Designing a Small Binder for a YCII-Related Protein

How can a small protein grip a mostly helical surface where greasy and polar side chains sit side by side? That is the problem on this YCII-related domain-containing protein from Nostoc sphaeroides. Burying hydrocarbon pays, but burying a polar group without a partner costs.

The target: MSQLFAVVVATVREYYDYKNAHPEHDLNQLAWFREQYEKGTLLCCGPFFPHDGTGLWVIQAENLEAAQAIVNSSPRVRDGMLADSARVVKWEVHIGRDRFESVNR

The starting binder, 82 residues long: SMKELIKKIELGLELFKDDPKDAKEVVKELLKILKKSKNLKEAAEKVKEKAEELIEKYPDNPDVVYAAKQFAKLVAKEKEKN

Computed backbone of the complex, before any changes:
């Protein structure tokens, strides 16, 4: 049975300089989000306000190792732009899980 | 490839609706040039030329200057990969 994981993300200090030098980075990350969403492994994502490089990704995976592998496949991680403070934690949804499933259909 | 780059740019325009209006207009204009180009070499040349024109016309508009520079860099980097 697949489980839900909250990925509380943060970007490294160098992120803004990096994205200015590498305009493809955020485009690749966005395409990756879309791809994972179409596969059903990403349920939703977005930055927190005010925009400071932090945000939330909600992913679906068999276990923590699989969730971490999904996160590690992202351009954010591959390009070294995800901060070590980012956390992948099992997220137990007591109310509303069916709302995610109907949105992803 | 040029097709994949176009799709990524279109996705960005769709999802980042809160981006500055003038920056989005620059992206749309340069995207038209990219779509009409035969290949990445032609695209990089034409996009660079138009980006420079936009910067010269609106040198004090940071949204225009940034969008033009970043779009031209994006196409140039995609050309280098091929």
């Amino acid at each position: 049975m697949s489980q839900l994981f909250a990925v509380v993300v943060a970007t490294v200090r160098e992120y803004y300089d990096y994205k200015n030098a590498h305009p493809e980075h955020d485009l690749n990350q966005l395409a990756w989000f879309r791809e994972q969403y179409e596969k059903g492994t990403l349920l939703c994502c977005g930055p927190f306000f005010p925009h400071d490089g932090t945000g939330l990704w909600v992913i679906q995976a068999e276990n923590l190792e699989a969730a971490q592998a999904i996160v590690n496949s992202s351009p954010r991680v591959r390009d070294g732009m995800l901060a070590d403070s980012a956390r992948v934690v099992k997220w137990e949804v007591h109310i509303g899980r069916d709302r995610f499933e109907s949105v992803n259909r | 490839s040029m097709k994949e780059l176009i799709k990524k740019i279109e996705l960005g325009l769709e999802l980042f609706k809160d981006d500055p209006k003038d920056a989005k207009e620059v992206v749309k204009e340069l995207l038209k040039i990219l779509k009409k180009s035969k290949n990445l070499k032609e695209a990089a040349e034409k996009v660079k030329e138009k980006a420079e024109e936009l910067i010269e016309k609106y040198p004090d508009n940071p949204d225009v200057v940034y969008a033009a520079k970043q779009f031209a860099k994006l196409v140039a980097k995609e050309k280098e990969k091929n």

The site offers nonpolar Ala21, Pro23, Leu27, Leu30 and Ala31 among Lys19, Asn20, Glu24, Asp26, Asn28 and Arg34. Every mutation below is in the binder, and every contact partner belongs to the target. All structures, and all verdicts on whether binding rises, falls or holds, are computed rather than measured.

1. Would Leu15 to Glu, Gln70 to Leu and Lys73 to Tyr improve the starting binder? Leu15 rests on target Leu30, while Gln70 and Lys73 touch Pro23 and hydrogen-bond to Asn20's backbone. Prediction: Probably not; it looks far worse. No reliable pose emerges. Leucine cannot supply glutamine's hydrogen bond, and glutamate may suit a greasy neighbor poorly.

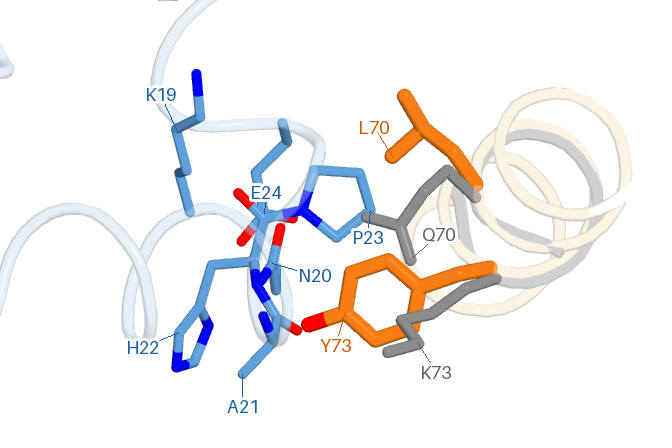
Lys73 to Tyr and Gln70 to Leu, overlaid on the earlier pose near Asn20 and Pro23, with old side chains gray, new ones orange and target residues blue. Dashes in these pictures mark polar contacts in a single prediction; the discussion ignores those that don't recur across predictions.

2. What are Tyr66 to Thr, Gln70 to Asn and Leu74 to His likely to do? Tyr66 and Gln70 hydrogen-bond to target Asn20; Leu74 lies against Pro23, Glu24 and Leu27. Prediction: Likely diminish binding greatly. The binder's placement becomes uncertain. Shorter side chains may fall short of Asn20, and histidine brings polarity to a largely nonpolar contact.

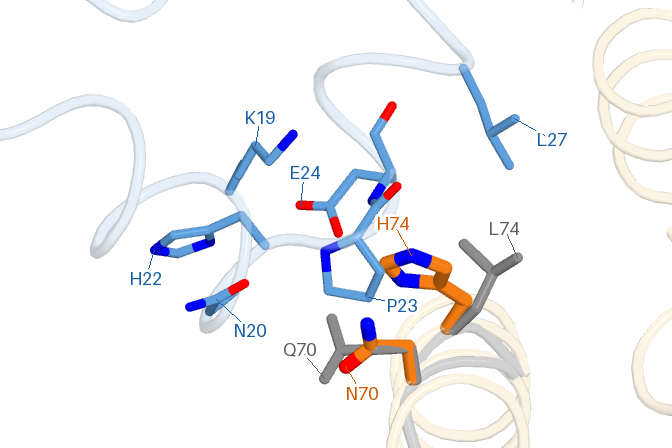
Leu74 to His and Gln70 to Asn, overlaid on the earlier pose near Asn20, Pro23 and Leu27.

3. With Lys8 to Glu and Leu15 to Ile, does the binder hold on as well? Lys8 hydrogen-bonds to target Asn28 and leans on Ala31; Leu15 meets Leu30. Prediction: No, far less well. The model finds no convincing fit. Glutamate reverses the charge and shortens the reach, perhaps losing Asn28.

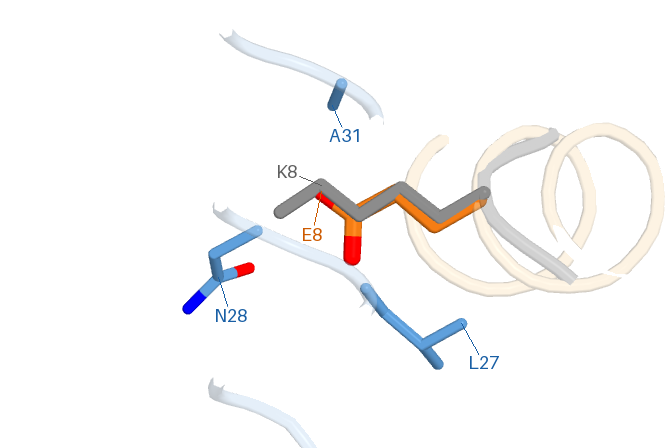
Lys8 to Glu, overlaid on the earlier pose near Asn28 and Ala31.

4. Would Glu10 to Asp, Leu15 to Val, Tyr66 to His and Lys73 to Leu help? Glu10 has no steady partner, Leu15 touches target Leu30, Tyr66 bonds to Asn20, and Lys73 meets Asn20's backbone and Pro23. Prediction: Probably, yes, and this becomes the best design so far. Val15 keeps Leu30, Leu73 keeps Pro23, His66 only grazes Asn20, and Asp10 stays unengaged. Binder Glu14 gains a salt bridge to Arg34. That bridge and leucine's fit against the proline ring may outweigh the lost hydrogen bonds, though no mutation earns sole credit.

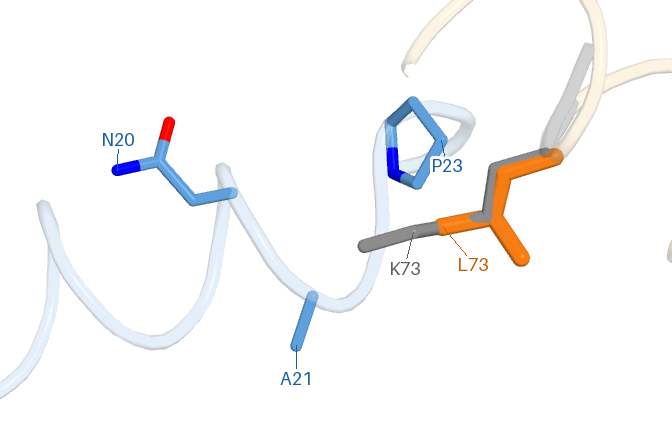
Lys73 to Leu beside Asn20, Ala21 and Pro23.

5. What are Lys8 to Leu and Val15 to Thr likely to do? Lys8 engages target Asn28 and Ala31, and Val15 touches Leu30. Prediction: Likely weaken binding sharply. No dependable pose results. The exchange may mismatch both spots, removing a hydrogen-bond donor beside Asn28 and putting a hydroxyl beside Leu30.

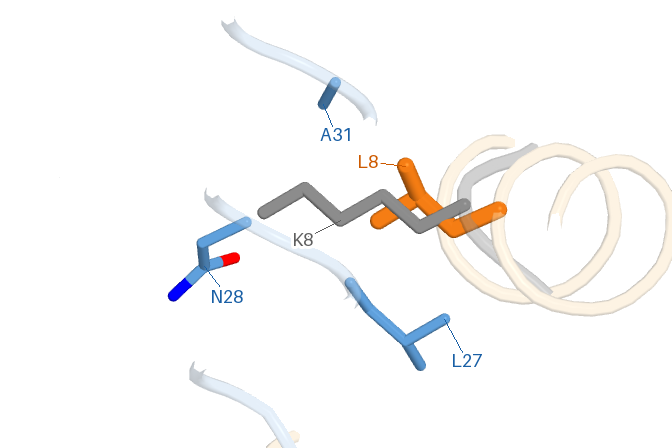
Lys8 to Leu beside Leu27, Asn28 and Ala31.

6. Does the grip survive Leu11 to Phe, Phe16 to Thr, Gln70 to Val and Leu74 to Glu? Leu11 touches target Leu30 and Arg34, Phe16 touches Leu30, Gln70 bonds to Asn20, and Leu74 covers Pro23, Glu24 and Leu27. Prediction: No, it is far weaker. The arrangement is unresolved. Among several possible causes, Glu74 could repel target Glu24.

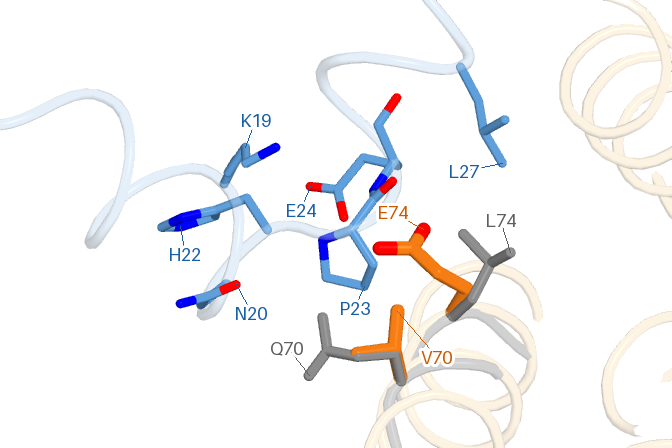
Leu74 to Glu and Gln70 to Val, overlaid on the earlier pose near Asn20, Pro23 and Glu24.

7. Would Gly12 to Met, Leu74 to Gln and Lys77 to Ala make a better binder? Gly12 grazes target Leu30, Leu74 spans Pro23, Glu24 and Leu27, and Lys77 bonds to Ala21's backbone and forms a salt bridge with Glu24. Prediction: Probably not; it looks much worse. No trustworthy pose appears. Methionine may crowd the interface, glutamine is less greasy than leucine, and alanine offers Glu24 no polar partner.

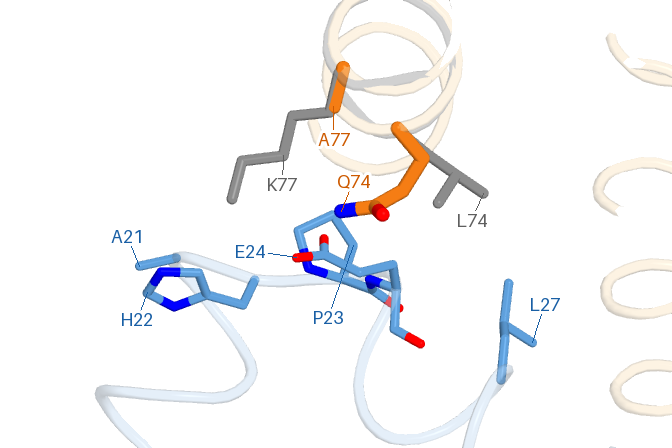
Leu74 to Gln and Lys77 to Ala, overlaid on the earlier pose near Pro23, Glu24 and Leu27.

8. What should we expect from Lys57 to Glu, His66 to Phe and Leu73 to Met? Lys57 has no lasting contact, His66 brushes target Asn20, and Leu73 sits on Pro23. Prediction: Likely much poorer binding. The model cannot place the binder with confidence, and these modest contacts do not explain so large a loss.

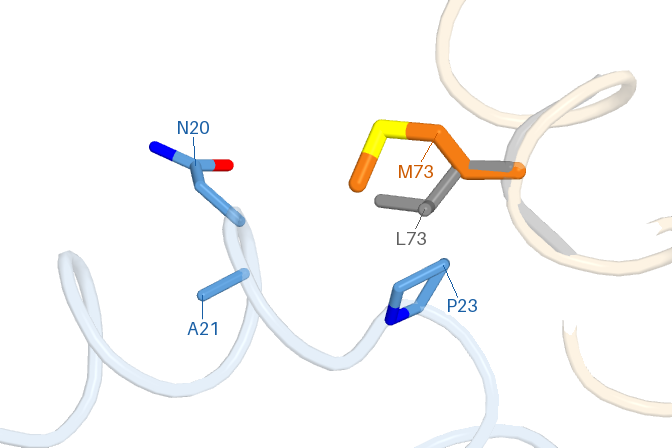
Leu73 to Met, overlaid on the earlier pose near Ala21 and Pro23.

9. Does the binder hold as well with Lys8 to Met, Leu11 to Ile, Val15 to Leu and Gln70 to Glu? Lys8 and Gln70 bond to target Asn28 and Asn20, Leu11 and Val15 share Leu30, and Leu11 also meets Arg34. Prediction: No, far less well. Its position is doubtful. Leu15 served in the starting design, so suspicion falls elsewhere: methionine and charged glutamate both lack the original hydrogen-bond donors.

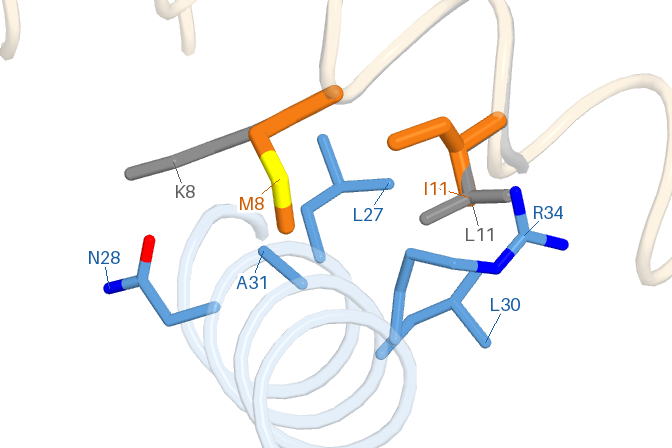
Lys8 to Met and Leu11 to Ile, overlaid on the earlier pose near Asn28, Leu30 and Arg34.

10. Would Gly12 to Ala and Lys77 to Asn be an improvement? Gly12 skims target Leu30, while Lys77 engages Ala21's backbone and the charge of Glu24. Prediction: Probably, yes; both mutations join the best design so far. Ala12 lightly meets Leu27 and Leu30, Asn77 hydrogen-bonds to Glu24, and binder Lys8 now also touches Leu27. Alanine may steady the first helix, and a neutral partner appears sufficient for Glu24, but the two effects cannot be separated.

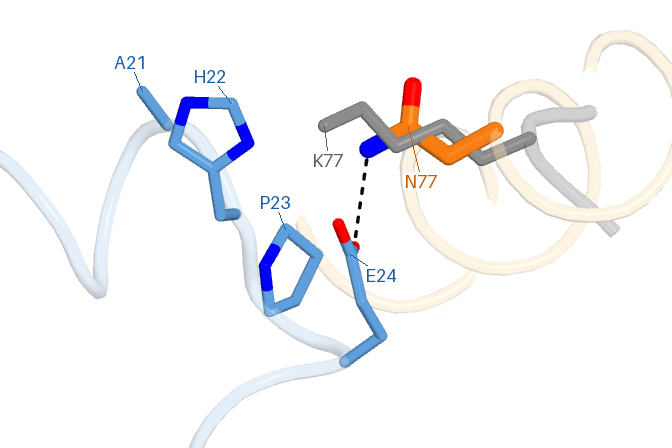
Lys77 to Asn beside Ala21 and Glu24.

11. What are Lys8 to Val, Val15 to Phe, Gln70 to Ser and Leu74 to Ile likely to do? Lys8 reaches target Leu27, Asn28 and Ala31; Val15 meets Leu30; Gln70 bonds to Asn20; Leu74 covers Pro23, Glu24 and Leu27. Prediction: Likely diminish binding severely. No clear pose survives. Valine and serine are probably too short to preserve the hydrogen bonds.

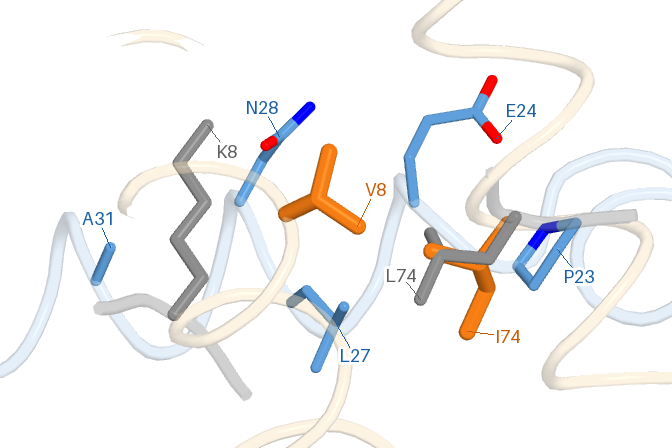
Lys8 to Val and Leu74 to Ile, overlaid on the earlier pose near Pro23, Leu27 and Asn28.

12. Is the hold as good after Lys8 to Phe, Leu11 to Met, Phe16 to Met and Leu74 to Pro? Lys8 bonds to target Asn28, Leu11 and Phe16 touch Leu30, and Leu74 rests on Pro23, Glu24 and Leu27. Prediction: No, it is much poorer. The docking is unreliable. Proline lacks a backbone NH and may distort the binder's fourth helix.

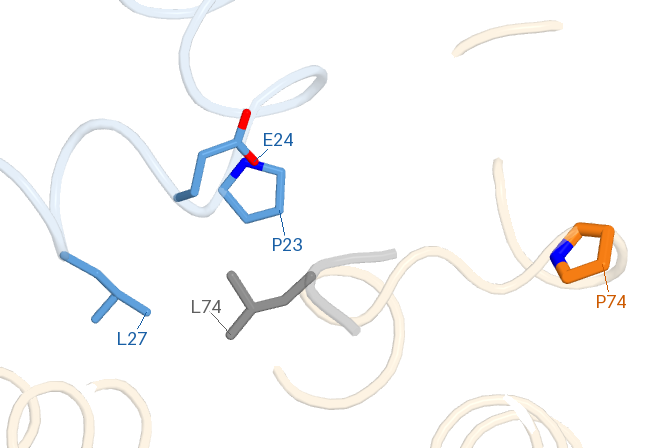
Leu74 to Pro, overlaid on the earlier pose near Pro23, Glu24 and Leu27.

13. Would Leu11 to Val and Leu73 to Met make the binder better? Leu11 contacts target Leu30 and Arg34, and Leu73 now contacts both Ala21 and Pro23. Prediction: Probably not; it looks far worse. Val11 keeps Leu30 but loses Arg34, while Met73 keeps Pro23 but loses Ala21. Both remain greasy, suggesting that reach and shape matter too.

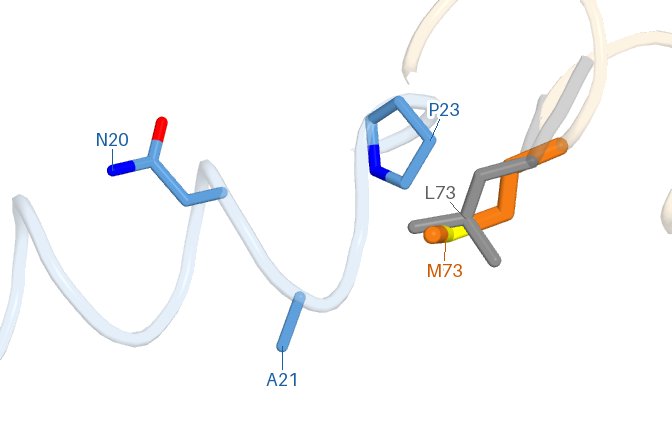
Leu73 to Met beside Ala21 and Pro23.

14. What are Ser1 to Gly, Phe16 to Arg and Val47 to Ile likely to do? Only Phe16, in a loop, steadily touches the target, at Leu30. Prediction: Likely enhance binding, giving a new best design so far. Arg16 leaves Leu30 and brushes Asp26 and Leu27; Gly1 and Ile47 make no steady contact. Positive charge near Asp26 might help, but such faint contacts do not settle the cause.

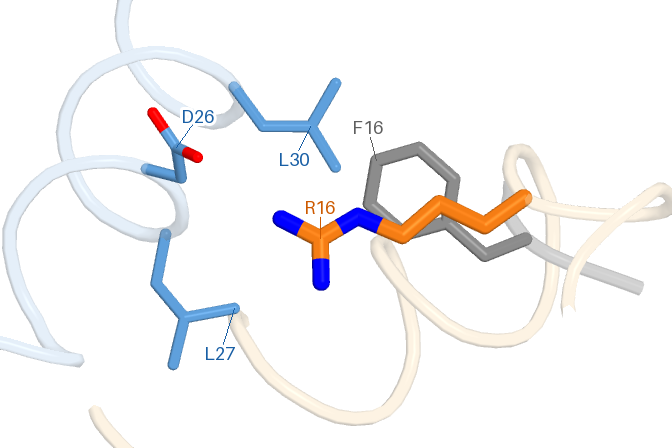
Phe16 to Arg beside Asp26, Leu27 and Leu30.

15. Does the binder hold as well with Arg16 to Ile, Gln70 to Gly and Leu74 to His? Arg16 skims target Asp26 and Leu27, Gln70 bonds to Asn20, and Leu74 meets Pro23, Glu24 and Leu27. Prediction: No, much less well. No pose is convincing. Glycine removes the bonding side chain and may loosen the helix, while histidine may fit poorly.

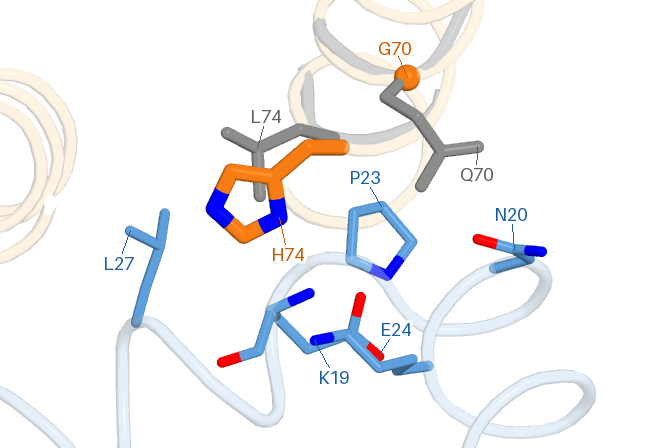
Leu74 to His and Gln70 to Gly, overlaid on the earlier pose near Asn20, Pro23 and Leu27.

16. Would Lys8 to Val, Arg16 to Ile and Leu74 to Pro help? Lys8 engages target Leu27, Asn28 and Ala31, Arg16 grazes Asp26 and Leu27, and Leu74 covers Pro23, Glu24 and Leu27. Prediction: Probably not; it looks far worse. The placement is uncertain, plausibly because valine cannot bond to Asn28 and proline disrupts a helix.

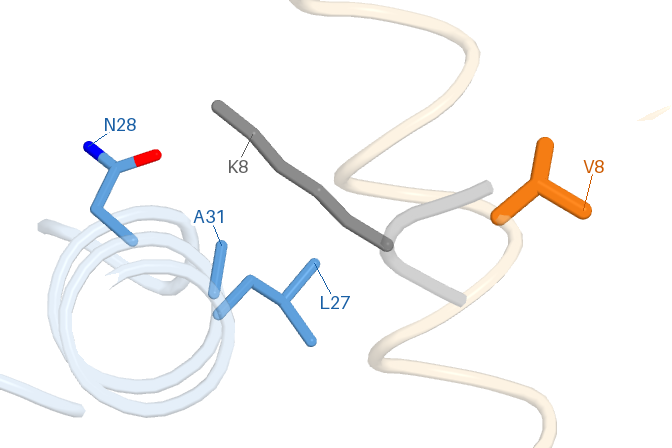
Lys8 to Val, overlaid on the earlier pose near Leu27, Asn28 and Ala31.

The overall best is candidate 14, which also carries the mutations of candidates 4 and 10. It has a confidently modelled interface and is predicted to bind far better than the start.

Its sequence: GMKELIKKIDLALEVRKDDPKDAKEVVKELLKILKKSKNLKEAAEKIKEKAEELIEKYPDNPDVVHAAKQFALLVANEKEKN

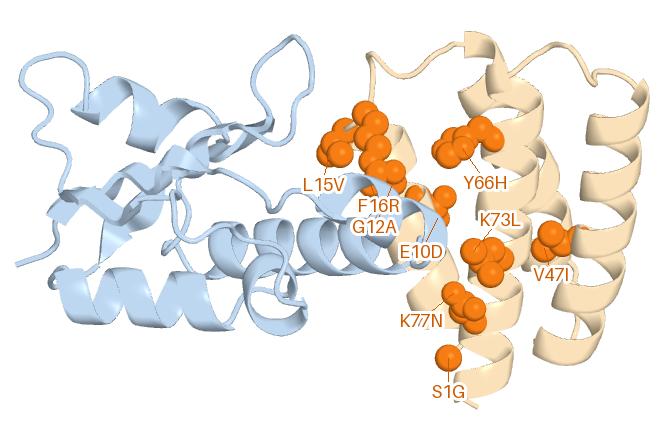
The final complex, target pale blue and binder pale orange, with side chains that differ from the start as orange spheres.

So what does this target want? The predictions favor a nonpolar center: binder Leu11 and Val15 against target Leu30, Leu73 against Ala21 and Pro23, and Leu74 across Pro23, Glu24 and Leu27. Around it they favor matched polar partners: Lys8 for Asn28, Glu14 for Arg34, Gln70 for Asn20's backbone and Asn77 for Glu24. Position 12 accommodates a small alanine, and position 16 need not be greasy.

They disfavor losing the donors at 8 and 70, reshaping Leu11 or Leu73, and putting polar residues at 15 or 74, or proline at 74. Since every candidate combines mutations, these lessons about single positions remain inferences.